A methionine tucked between the histidines of an HExxH motif marked the site, a largely hydrophobic surface of helices, loops and strands on the aKG-HExxH-type peptide beta-hydroxylase of Legionella bononiensis. The binder was a helical miniprotein of 82 residues. All structures and binding outcomes here came from computation, and none was measured.

Target sequence: MTVFAQSFIKNIIVVDCEDLVACSSFKFMGTIVIAPKTTWCLADYVENLIHEMSHIDLFIRQLIDPIVEKNVLLDSPLRKSKRPTIGVFHAASVLSRVVQLLSALLNDQYETELTRVRLSNNYQNLKAALDTLKNAQFLTNVAKMLLEEMNEHSLLYREFLL

Starting binder sequence: MKEEYIETKKKFKQLAKELGFSEEDQKKFLKAYVYMFFIIFVANPKSIIKIDPDMSDDEILKKVEENMGDEVKEVFEKYYFQ

Predicted structure:
Amino acid sequence: MTVFAQSFIKNIIVVDCEDLVACSSFKFMGTIVIAPKTTWCLADYVENLIHEMSHIDLFIRQLIDPIVEKNVLLDSPLRKSKRPTIGVFHAASVLSRVVQLLSALLNDQYETELTRVRLSNNYQNLKAALDTLKNAQFLTNVAKMLLEEMNEHSLLYREFLL
Amino acid sequence: MKEEYIETKKKFKQLAKELGFSEEDQKKFLKAYVYMFFIIFVANPKSIIKIDPDMSDDEILKKVEENMGDEVKEVFEKYYFQ
């Protein structure tokens, strides 16, 4: 597999849309759309932007290395209904990056109180997503390697909180 | 990679102004951007920067600076070595 350097973000578009928080699309390469709510503080913008940047990164990876051999439904501890494997994997990948960002910001004393609360919330969701993937079938070898890395990083962040 | 960092930073600066952030919040937002760029491109397995167990801290920092620029290097140093 060849490492590929890629152009990243060309446009960040702000819209007023009730049913959208944010989105990104490989079809419009490097475009992130956000739909801020009037209640958003700075941390909401930061968290949503890293969230969409992380989706773009995984979409690009999926073009090179498939994540699932078969996209079956998984039981999710956070939801009553089952979720497609790729959806849970995207959630874990994005949350891993959000947790990494918030941990770094906390260590730099960036808005400490708010950052700590958001880190705790995102870490819980990350743990749930990783637990769901623990026994997932039909992950590719690349996906298993990425999952192992996310699990290792998760342990590191727990240590920083202690 | 420096060029991409710089161009994307301009977009984040423009976004902060369009959203009406105070000067203080613009600084905070752009500081967070440096961390975002580091997390996506340095910590990513697809990263151009490959960390070898035999690399010294100085070699690692030099590679980060060459590929990402001084601001990202400073964040990496603070995050990774402290």

At the start, the binder's first helix lay along the target's Ser7 to Val14, while its second crossed the helices bearing that methionine, Met53, and Leu101. Each round made one or more swaps in the binder, always on the best design so far, and was judged against that design.

## Round 1

The opening swaps were p.Leu19Val, p.Tyr33Phe and p.Asn44Tyr. Leu19 had rested on the target's Val14 and Tyr45, Tyr33 had no steady partner, and Asn44 had hydrogen-bonded to the target's Asp57.

Predicted affinity was about unchanged, so the starting design stayed. The pose shifted, Val19 kept only Tyr45, and Tyr44 lay against the target's Arg61, Arg97 and Leu146. Its new packing may have offset the lost hydrogen bond.

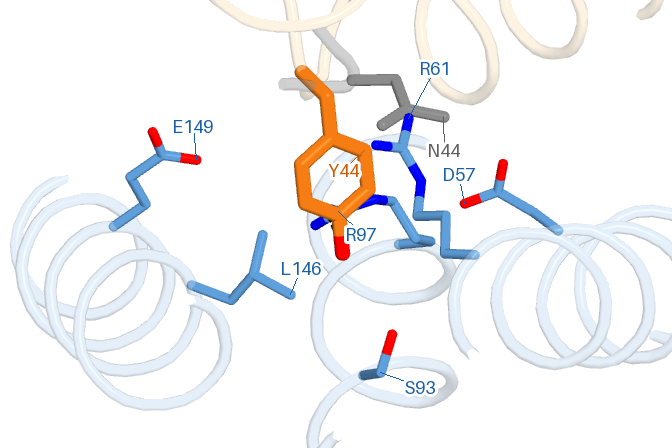
The p.Asn44Tyr swap with target Asp57, Arg61, Arg97 and Leu146, showing the old side chain in gray, the new in orange and target residues in blue. These views use one predicted model apiece and draw its polar contacts as dashes; only those that persist from model to model count as bonds in the text.

## Round 2

This round combined p.Phe21Leu, p.Phe29Tyr, p.Ala32Ile and p.Ile48Leu. On the target, Phe21 had touched Leu42 and Tyr45, Phe29 had covered Leu42, Val46 and Leu49, and Ala32 had met Val46 and Tyr110. Ile48 had no regular contact.

The set was predicted to weaken binding greatly and was dropped. No reliable pose emerged. A hydroxyl among aliphatic side chains, or a branched residue in an alanine's space, could each have been costly.

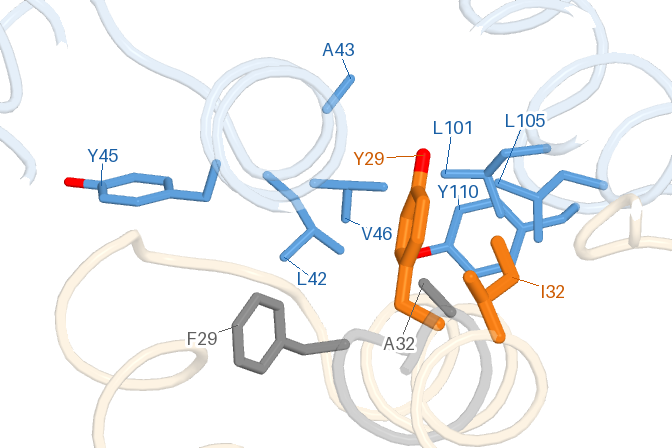
The p.Phe29Tyr and p.Ala32Ile swaps, overlaid on the earlier pose, with target Leu42, Val46 and Tyr110.

## Round 3

Here p.Leu19Val returned with p.Ile49Lys and p.Phe81Leu. Only Leu19 had steadily touched the target, at Val14 and Tyr45.

The design was predicted to bind better and became the best so far. Val19 kept Tyr45, and the other new residues stayed off the interface. In the shifted pose, binder Leu15 reached target Ile34, while binder Pro45 left target Glu149. Reseating may have helped, but no single swap could be credited.

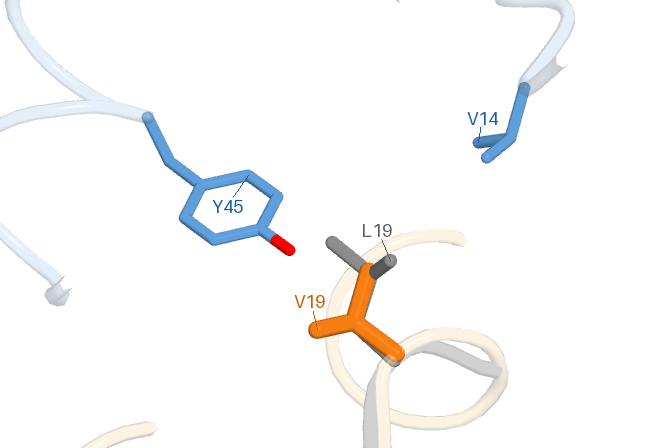
The p.Leu19Val swap beside target Val14 and Tyr45.

## Round 4

Next came p.Glu18Ile, p.Met36Leu and p.Ile48Val. Glu18 had no steady partner, and Ile48 now touched target Ile64. Met36 had sat on the second helix amid the target's Val46, Leu49, Ile50, Met53 and Leu101.

Predicted affinity decreased sharply, and the swaps were discarded. The model could not place the binder with confidence. Met36, the most enclosed of the three, was the natural suspect.

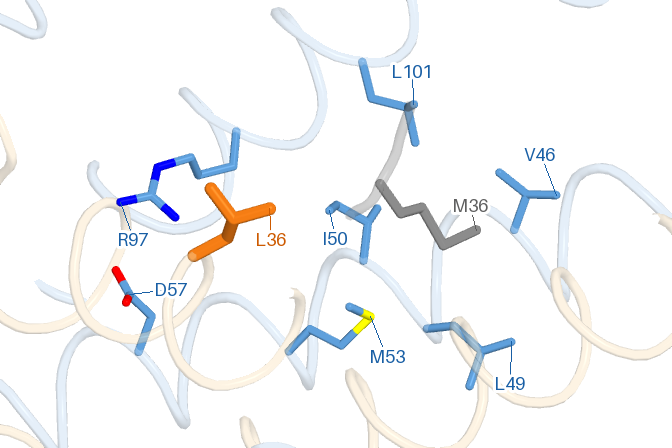
The p.Met36Leu swap, overlaid on the earlier pose, with target Val46, Leu49, Ile50, Met53 and Leu101.

## Round 5

The swap p.Met36Leu was paired with p.Glu3Lys. Met36 had occupied the hydrophobic pocket beside target Met53, whereas Glu3 had made no lasting contact.

The predicted effect was strongly negative, and neither swap was kept. Again the pose was uncertain. Although Lys3 could not be excluded, the likelier explanation was shape: leucine is shorter and branched, and may not follow a pocket as flexible methionine can.

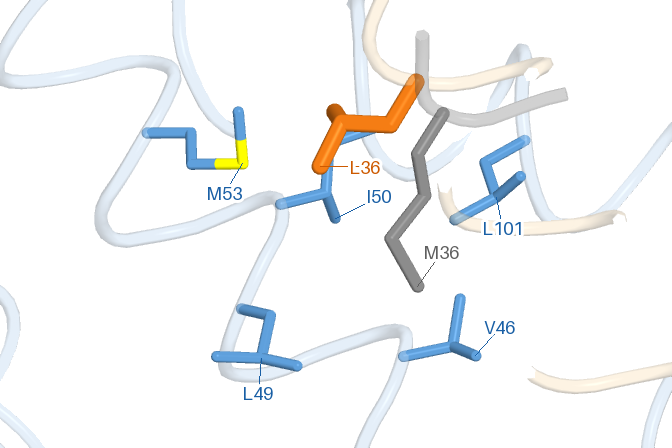
The p.Met36Leu swap among target Val46, Leu49, Ile50, Met53 and Leu101.

## Round 6

This pair was p.Met36Ile and p.Ile48Gly. Met36 had filled the same pocket, and Ile48 had leaned on target Ile64.

The pair was predicted to impair binding severely and was set aside. No trustworthy complex was obtained. Isoleucine branches even nearer the backbone than leucine, suggesting that hydrophobicity alone was insufficient at position 36, though glycine could also have loosened the third helix.

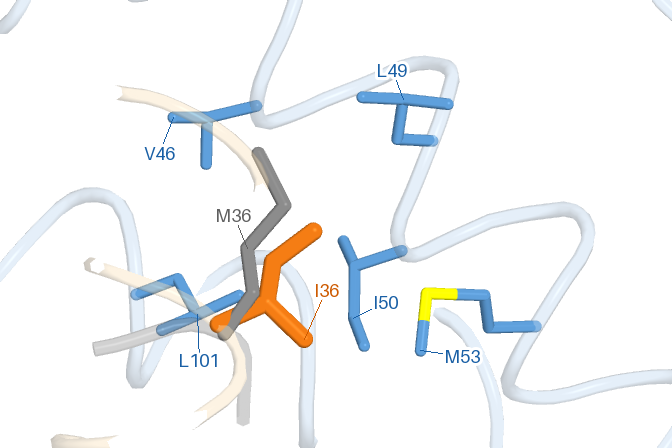
The p.Met36Ile swap among target Val46, Leu49, Ile50, Met53 and Leu101.

## Round 7

The swaps were p.Glu3Leu, p.Phe21Leu, p.Phe29Tyr and p.Ala32Arg. Glu3 had been free, while Phe21, Phe29 and Ala32 had together covered the target's Leu42, Tyr45, Val46, Leu49 and Tyr110.

This variant was predicted to bind far worse and went no further. Its placement was unresolved. Arginine brought bulk and charge to a hydrophobic spot, but the swaps shared with round 2 could equally have been responsible.

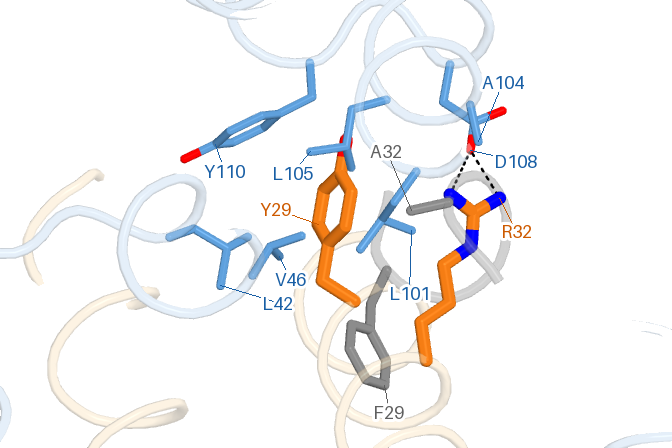
The p.Phe29Tyr and p.Ala32Arg swaps with target Leu42, Val46, Asp108 and Tyr110.

## Round 8

This round joined p.Glu7Ile, p.Phe21Tyr, p.Ile60Val and p.Asn67Asp. Glu7 had no steady partner, and Phe21 had lain on target Leu42 and Tyr45. In the fourth helix, binder Ile60 had touched target Ile64, and Asn67 had grazed Ile64 and Pro66.

The swaps were predicted to weaken binding markedly, and all were dropped. Without a dependable pose, the cause stayed open. One possibility was that Tyr21's hydroxyl found no partner.

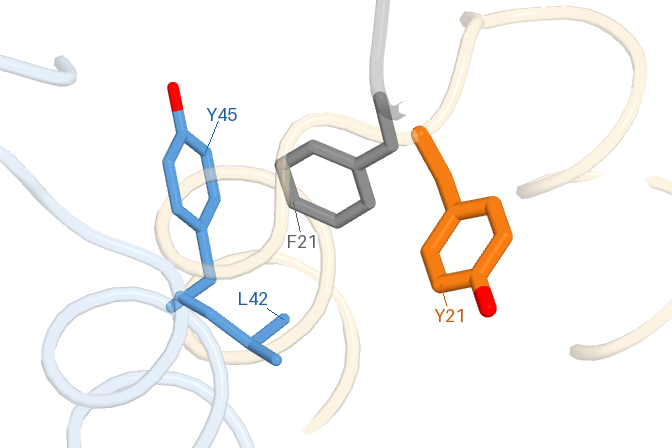
The p.Phe21Tyr swap, overlaid on the earlier pose, with target Leu42 and Tyr45.

## Round 9

Here p.Phe21Tyr came with p.Met68Tyr and p.Phe76Val. Phe21 had contacted the target's Leu42 and Tyr45, and both Met68 and Phe76 had rested on its Leu63.

A large decrease in predicted affinity left the round 3 design in place. The model settled on no clear pose. Tyr21 was again suspect, although shrinking Phe76 might also have disturbed the binder's own packing.

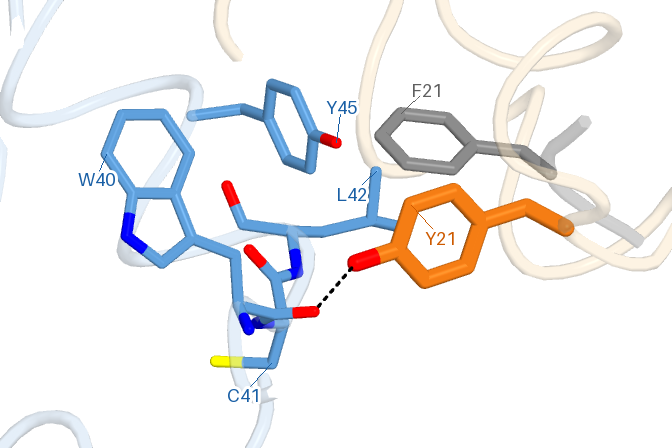
The p.Phe21Tyr swap with target Trp40, Cys41, Leu42 and Tyr45.

## Round 10

The swaps p.Lys11Leu and p.Gln82Asn were tried together. Lys11, on the first helix, had touched the target's Ile9 and Lys10 and hydrogen-bonded to the Ile9 backbone. Gln82 had no steady contact.

The pair was predicted to improve binding and was carried forward. The pose shifted, and Leu11 lost the hydrogen bond but added target Ile12, while Asn82 stayed free. An uncharged side chain plausibly suited the isoleucines and the positive Lys10 better, though the swaps were not separated.

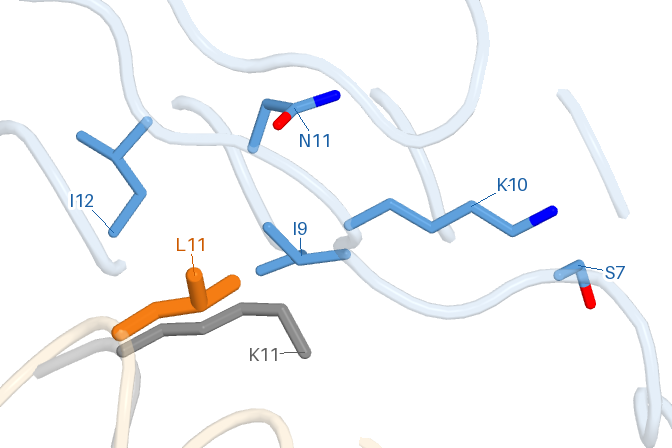
The p.Lys11Leu swap with target Ile9, Lys10 and Ile12.

## Round 11

This set comprised p.Glu4Leu, p.Leu11Ala, p.Lys27Glu and p.Lys50Asp. On the target, Glu4 had touched Phe8, Leu11 had covered Ile9, Lys10 and Ile12, and Lys50 had met Met1. Lys27 had no regular partner.

Predicted affinity increased, giving a new best design so far. Leu4 met target Ser7, Ala11 kept only Ile12, and neither acidic residue made steady contact. As the pose moved, binder Glu7 reached target Lys10, and binder Thr8 hydrogen-bonded to the Ile9 backbone, though binder Lys31 and Ala32 left target Tyr110. The smaller Ala11 may have let the first helix settle closer, but the gain belonged to the whole set.

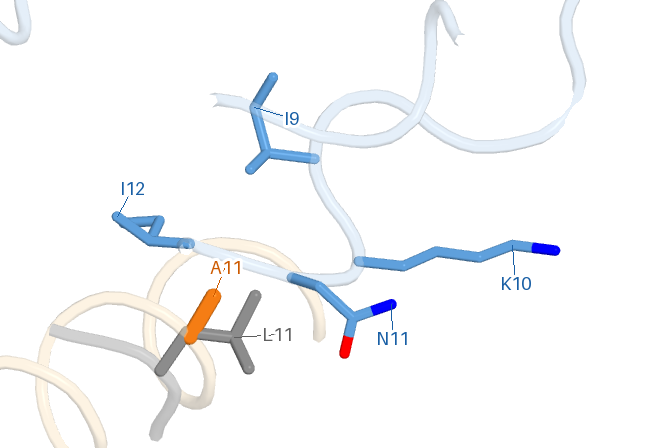
The p.Leu11Ala swap with target Ile9, Lys10 and Ile12.

## Round 12

The next swaps were p.Thr8Phe, p.Leu15Asn, p.Ile39Tyr and p.Lys46Met. On the target, Thr8 had held Ile9, Leu15 had touched Ile12, Ile34 and Leu49, Ile39 had met Arg97, Gln100 and Leu101, and Lys46 had reached Leu156.

The predicted effect was heavily negative, and nothing was retained. No credible pose was found. Losing the threonine hydroxyl, making position 15 polar and enlarging position 39 were all possible causes.

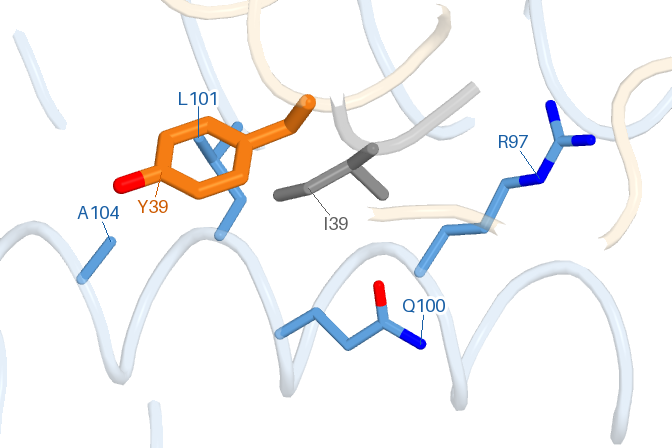
The p.Ile39Tyr swap with target Arg97, Gln100, Leu101 and Ala104.

## Round 13

A single swap, p.Leu81Ala, changed the fifth helix, where Leu81 had only brushed target Phe4.

It was predicted to strengthen binding and joined the best design so far. Ala81 had no steady partner, so the contacts did not explain the gain.

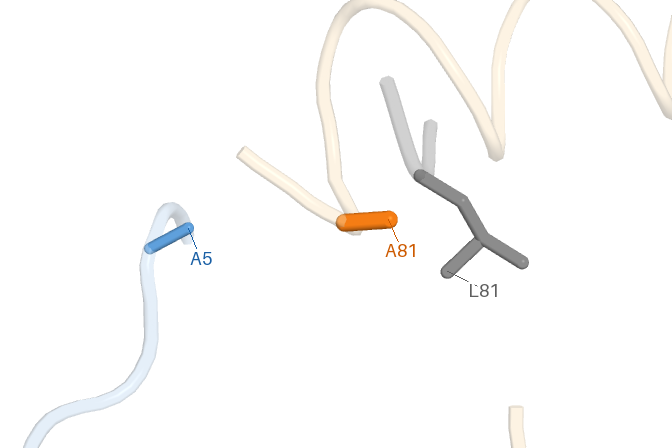
The p.Leu81Ala swap near target Ala5.

## Round 14

The swap p.Thr8Trp stood alone. Thr8 had packed against target Ile9 and hydrogen-bonded to its backbone.

Tryptophan was predicted to impair binding greatly, so threonine stayed. Trp8 touched the target's Phe8, Ile9 and Met53, but the hydrogen bond vanished, and binder Leu4 and Glu7 lost their contacts with target Ser7 and Lys10. The large ring probably pried the helix from the loop, as phenylalanine might have in round 12.

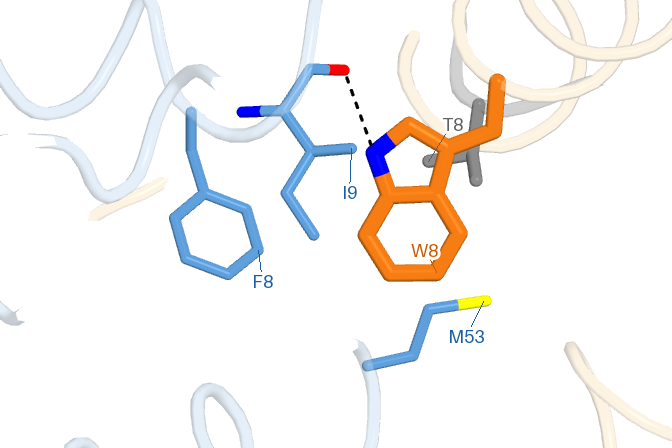
The p.Thr8Trp swap with target Phe8, Ile9 and Met53.

## Round 15

This round tested p.Lys28Val on the second helix. Lys28 had lain against the target's Leu42 and Tyr110 and formed a salt bridge with Glu111.

Predicted binding was essentially unchanged, and lysine was retained. Val28 preserved the packing without the salt bridge, suggesting that the charge pair added little.

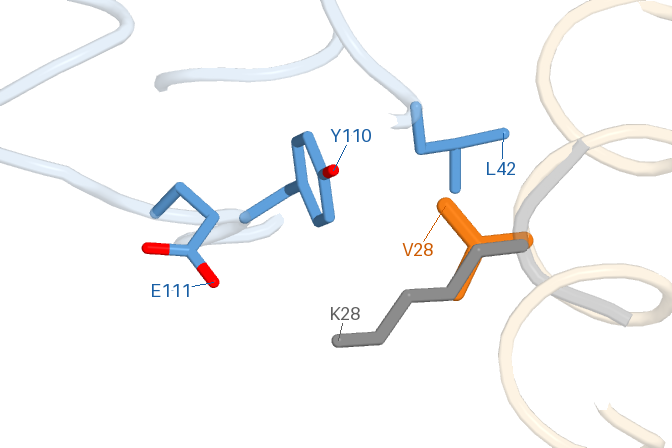
The p.Lys28Val swap with target Leu42, Tyr110 and Glu111.

## Round 16

The swap p.Asn82Gln restored the original terminal residue. Asn82 had just grazed target Ala5.

The predicted effect was neutral, so Asn82 remained. Gln82 made a backbone hydrogen bond to target Gln6, while binder Tyr80 left Gln6 and the Lys28 salt bridge disappeared. The tie hinted that position 11 had driven round 10, although the background had since changed.

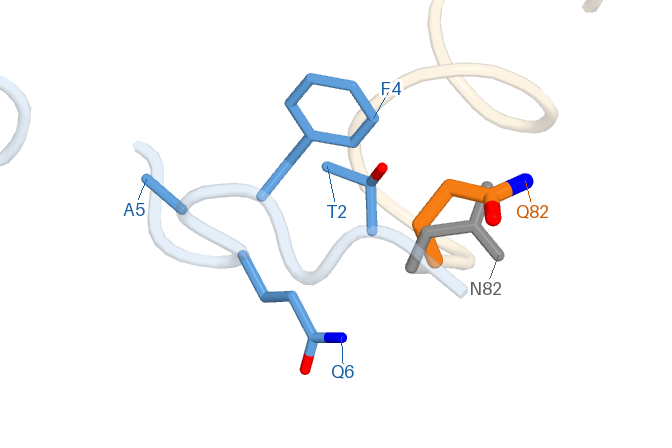
The p.Asn82Gln swap with target Phe4, Ala5 and Gln6.

## Round 17

Here p.Phe29Leu accompanied p.Ala81Gly. Phe29 had covered target Leu42, Val46 and Leu49, and Ala81 had been free.

The variant was predicted to bind about as well and was not adopted. Leu29 kept only Leu42, and Gly81 stayed free. Elsewhere, binder Val75 reached target Arg61, and binder Glu74 moved away from the like-charged target Asp65, perhaps compensating for the lost packing.

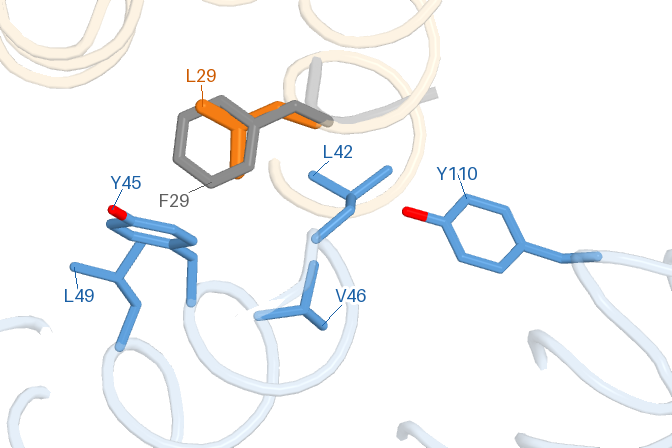
The p.Phe29Leu swap with target Leu42, Val46 and Leu49.

## Round 18

This round combined p.Glu7Ser, p.Val19Ala, p.Phe21Met and p.Ala81Lys. Glu7 had hydrogen-bonded to target Ser7 and touched Lys10. Val19 had rested on target Tyr45, Phe21 on Leu42 and Tyr45, and Ala81 had no steady partner.

Predicted affinity decreased steeply, and the swaps were dropped. The binder's Ser7 only skimmed target Ile9 and Lys10, Ala19 and Met21 kept their predecessors' partners, and Lys81 stayed free. The lost hydrogen bond and thinner packing on Tyr45 may both have contributed.

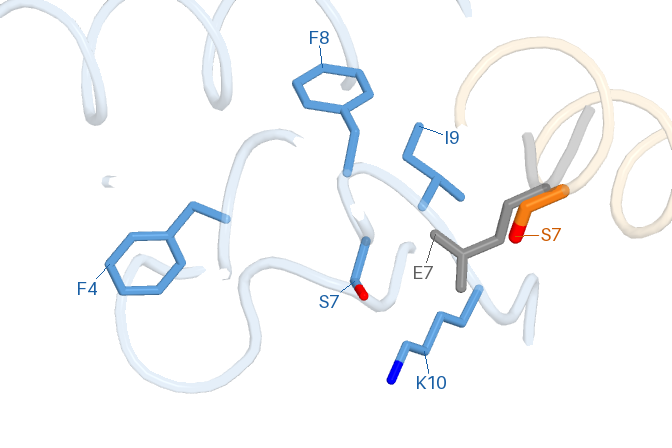
The p.Glu7Ser swap with target Ser7, Ile9 and Lys10.

## The resulting design

The round 13 design was the overall best, with a confidently modelled interface, and was predicted to bind far better than the start. Relative to the starting binder, it carried p.Glu4Leu, p.Lys11Ala, p.Leu19Val, p.Lys27Glu, p.Ile49Lys, p.Lys50Asp, p.Phe81Ala and p.Gln82Asn.

Final binder sequence: MKELYIETKKAFKQLAKEVGFSEEDQEKFLKAYVYMFFIIFVANPKSIKDIDPDMSDDEILKKVEENMGDEVKEVFEKYYAN

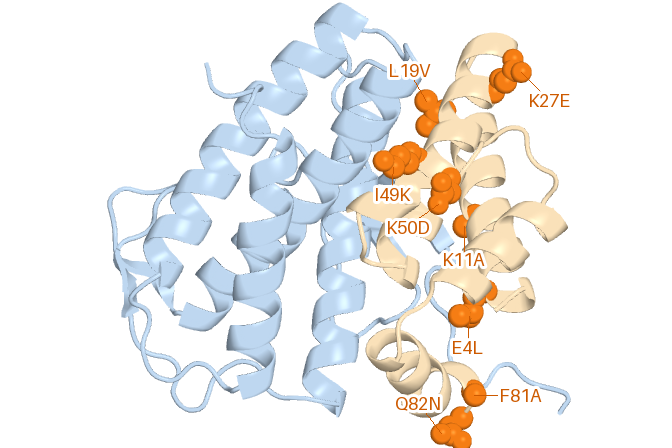
The whole final complex, with the target in pale blue, the binder in pale orange and side chains that differ from the start as orange spheres.

The predictions favored a hydrophobic second helix centered on binder Met36, whose unbranched chain sat among the target's Val46, Leu49, Ile50, Met53 and Leu101. Binder Tyr35, Ile39 and Ile40 extended that surface, with Tyr35 hydrogen-bonding to target Asp108. At target Leu42 and Tyr45, they favored keeping Phe21, with a small Ala32 nearby, although these positions changed only alongside others.

Along the target's Ser7 to Ile12, the predictions favored a closely fitting first helix: a small hydrogen-bonding Thr8, an uncharged position 11, a hydrophobic Leu15 and probably Glu7. Position 28 accepted lysine or valine, position 29 tolerated leucine in one pairing, and position 81 did better with alanine than leucine. The clearest thing to avoid was a bulky ring at position 8, followed by branched residues at 36 and replacements for Phe21.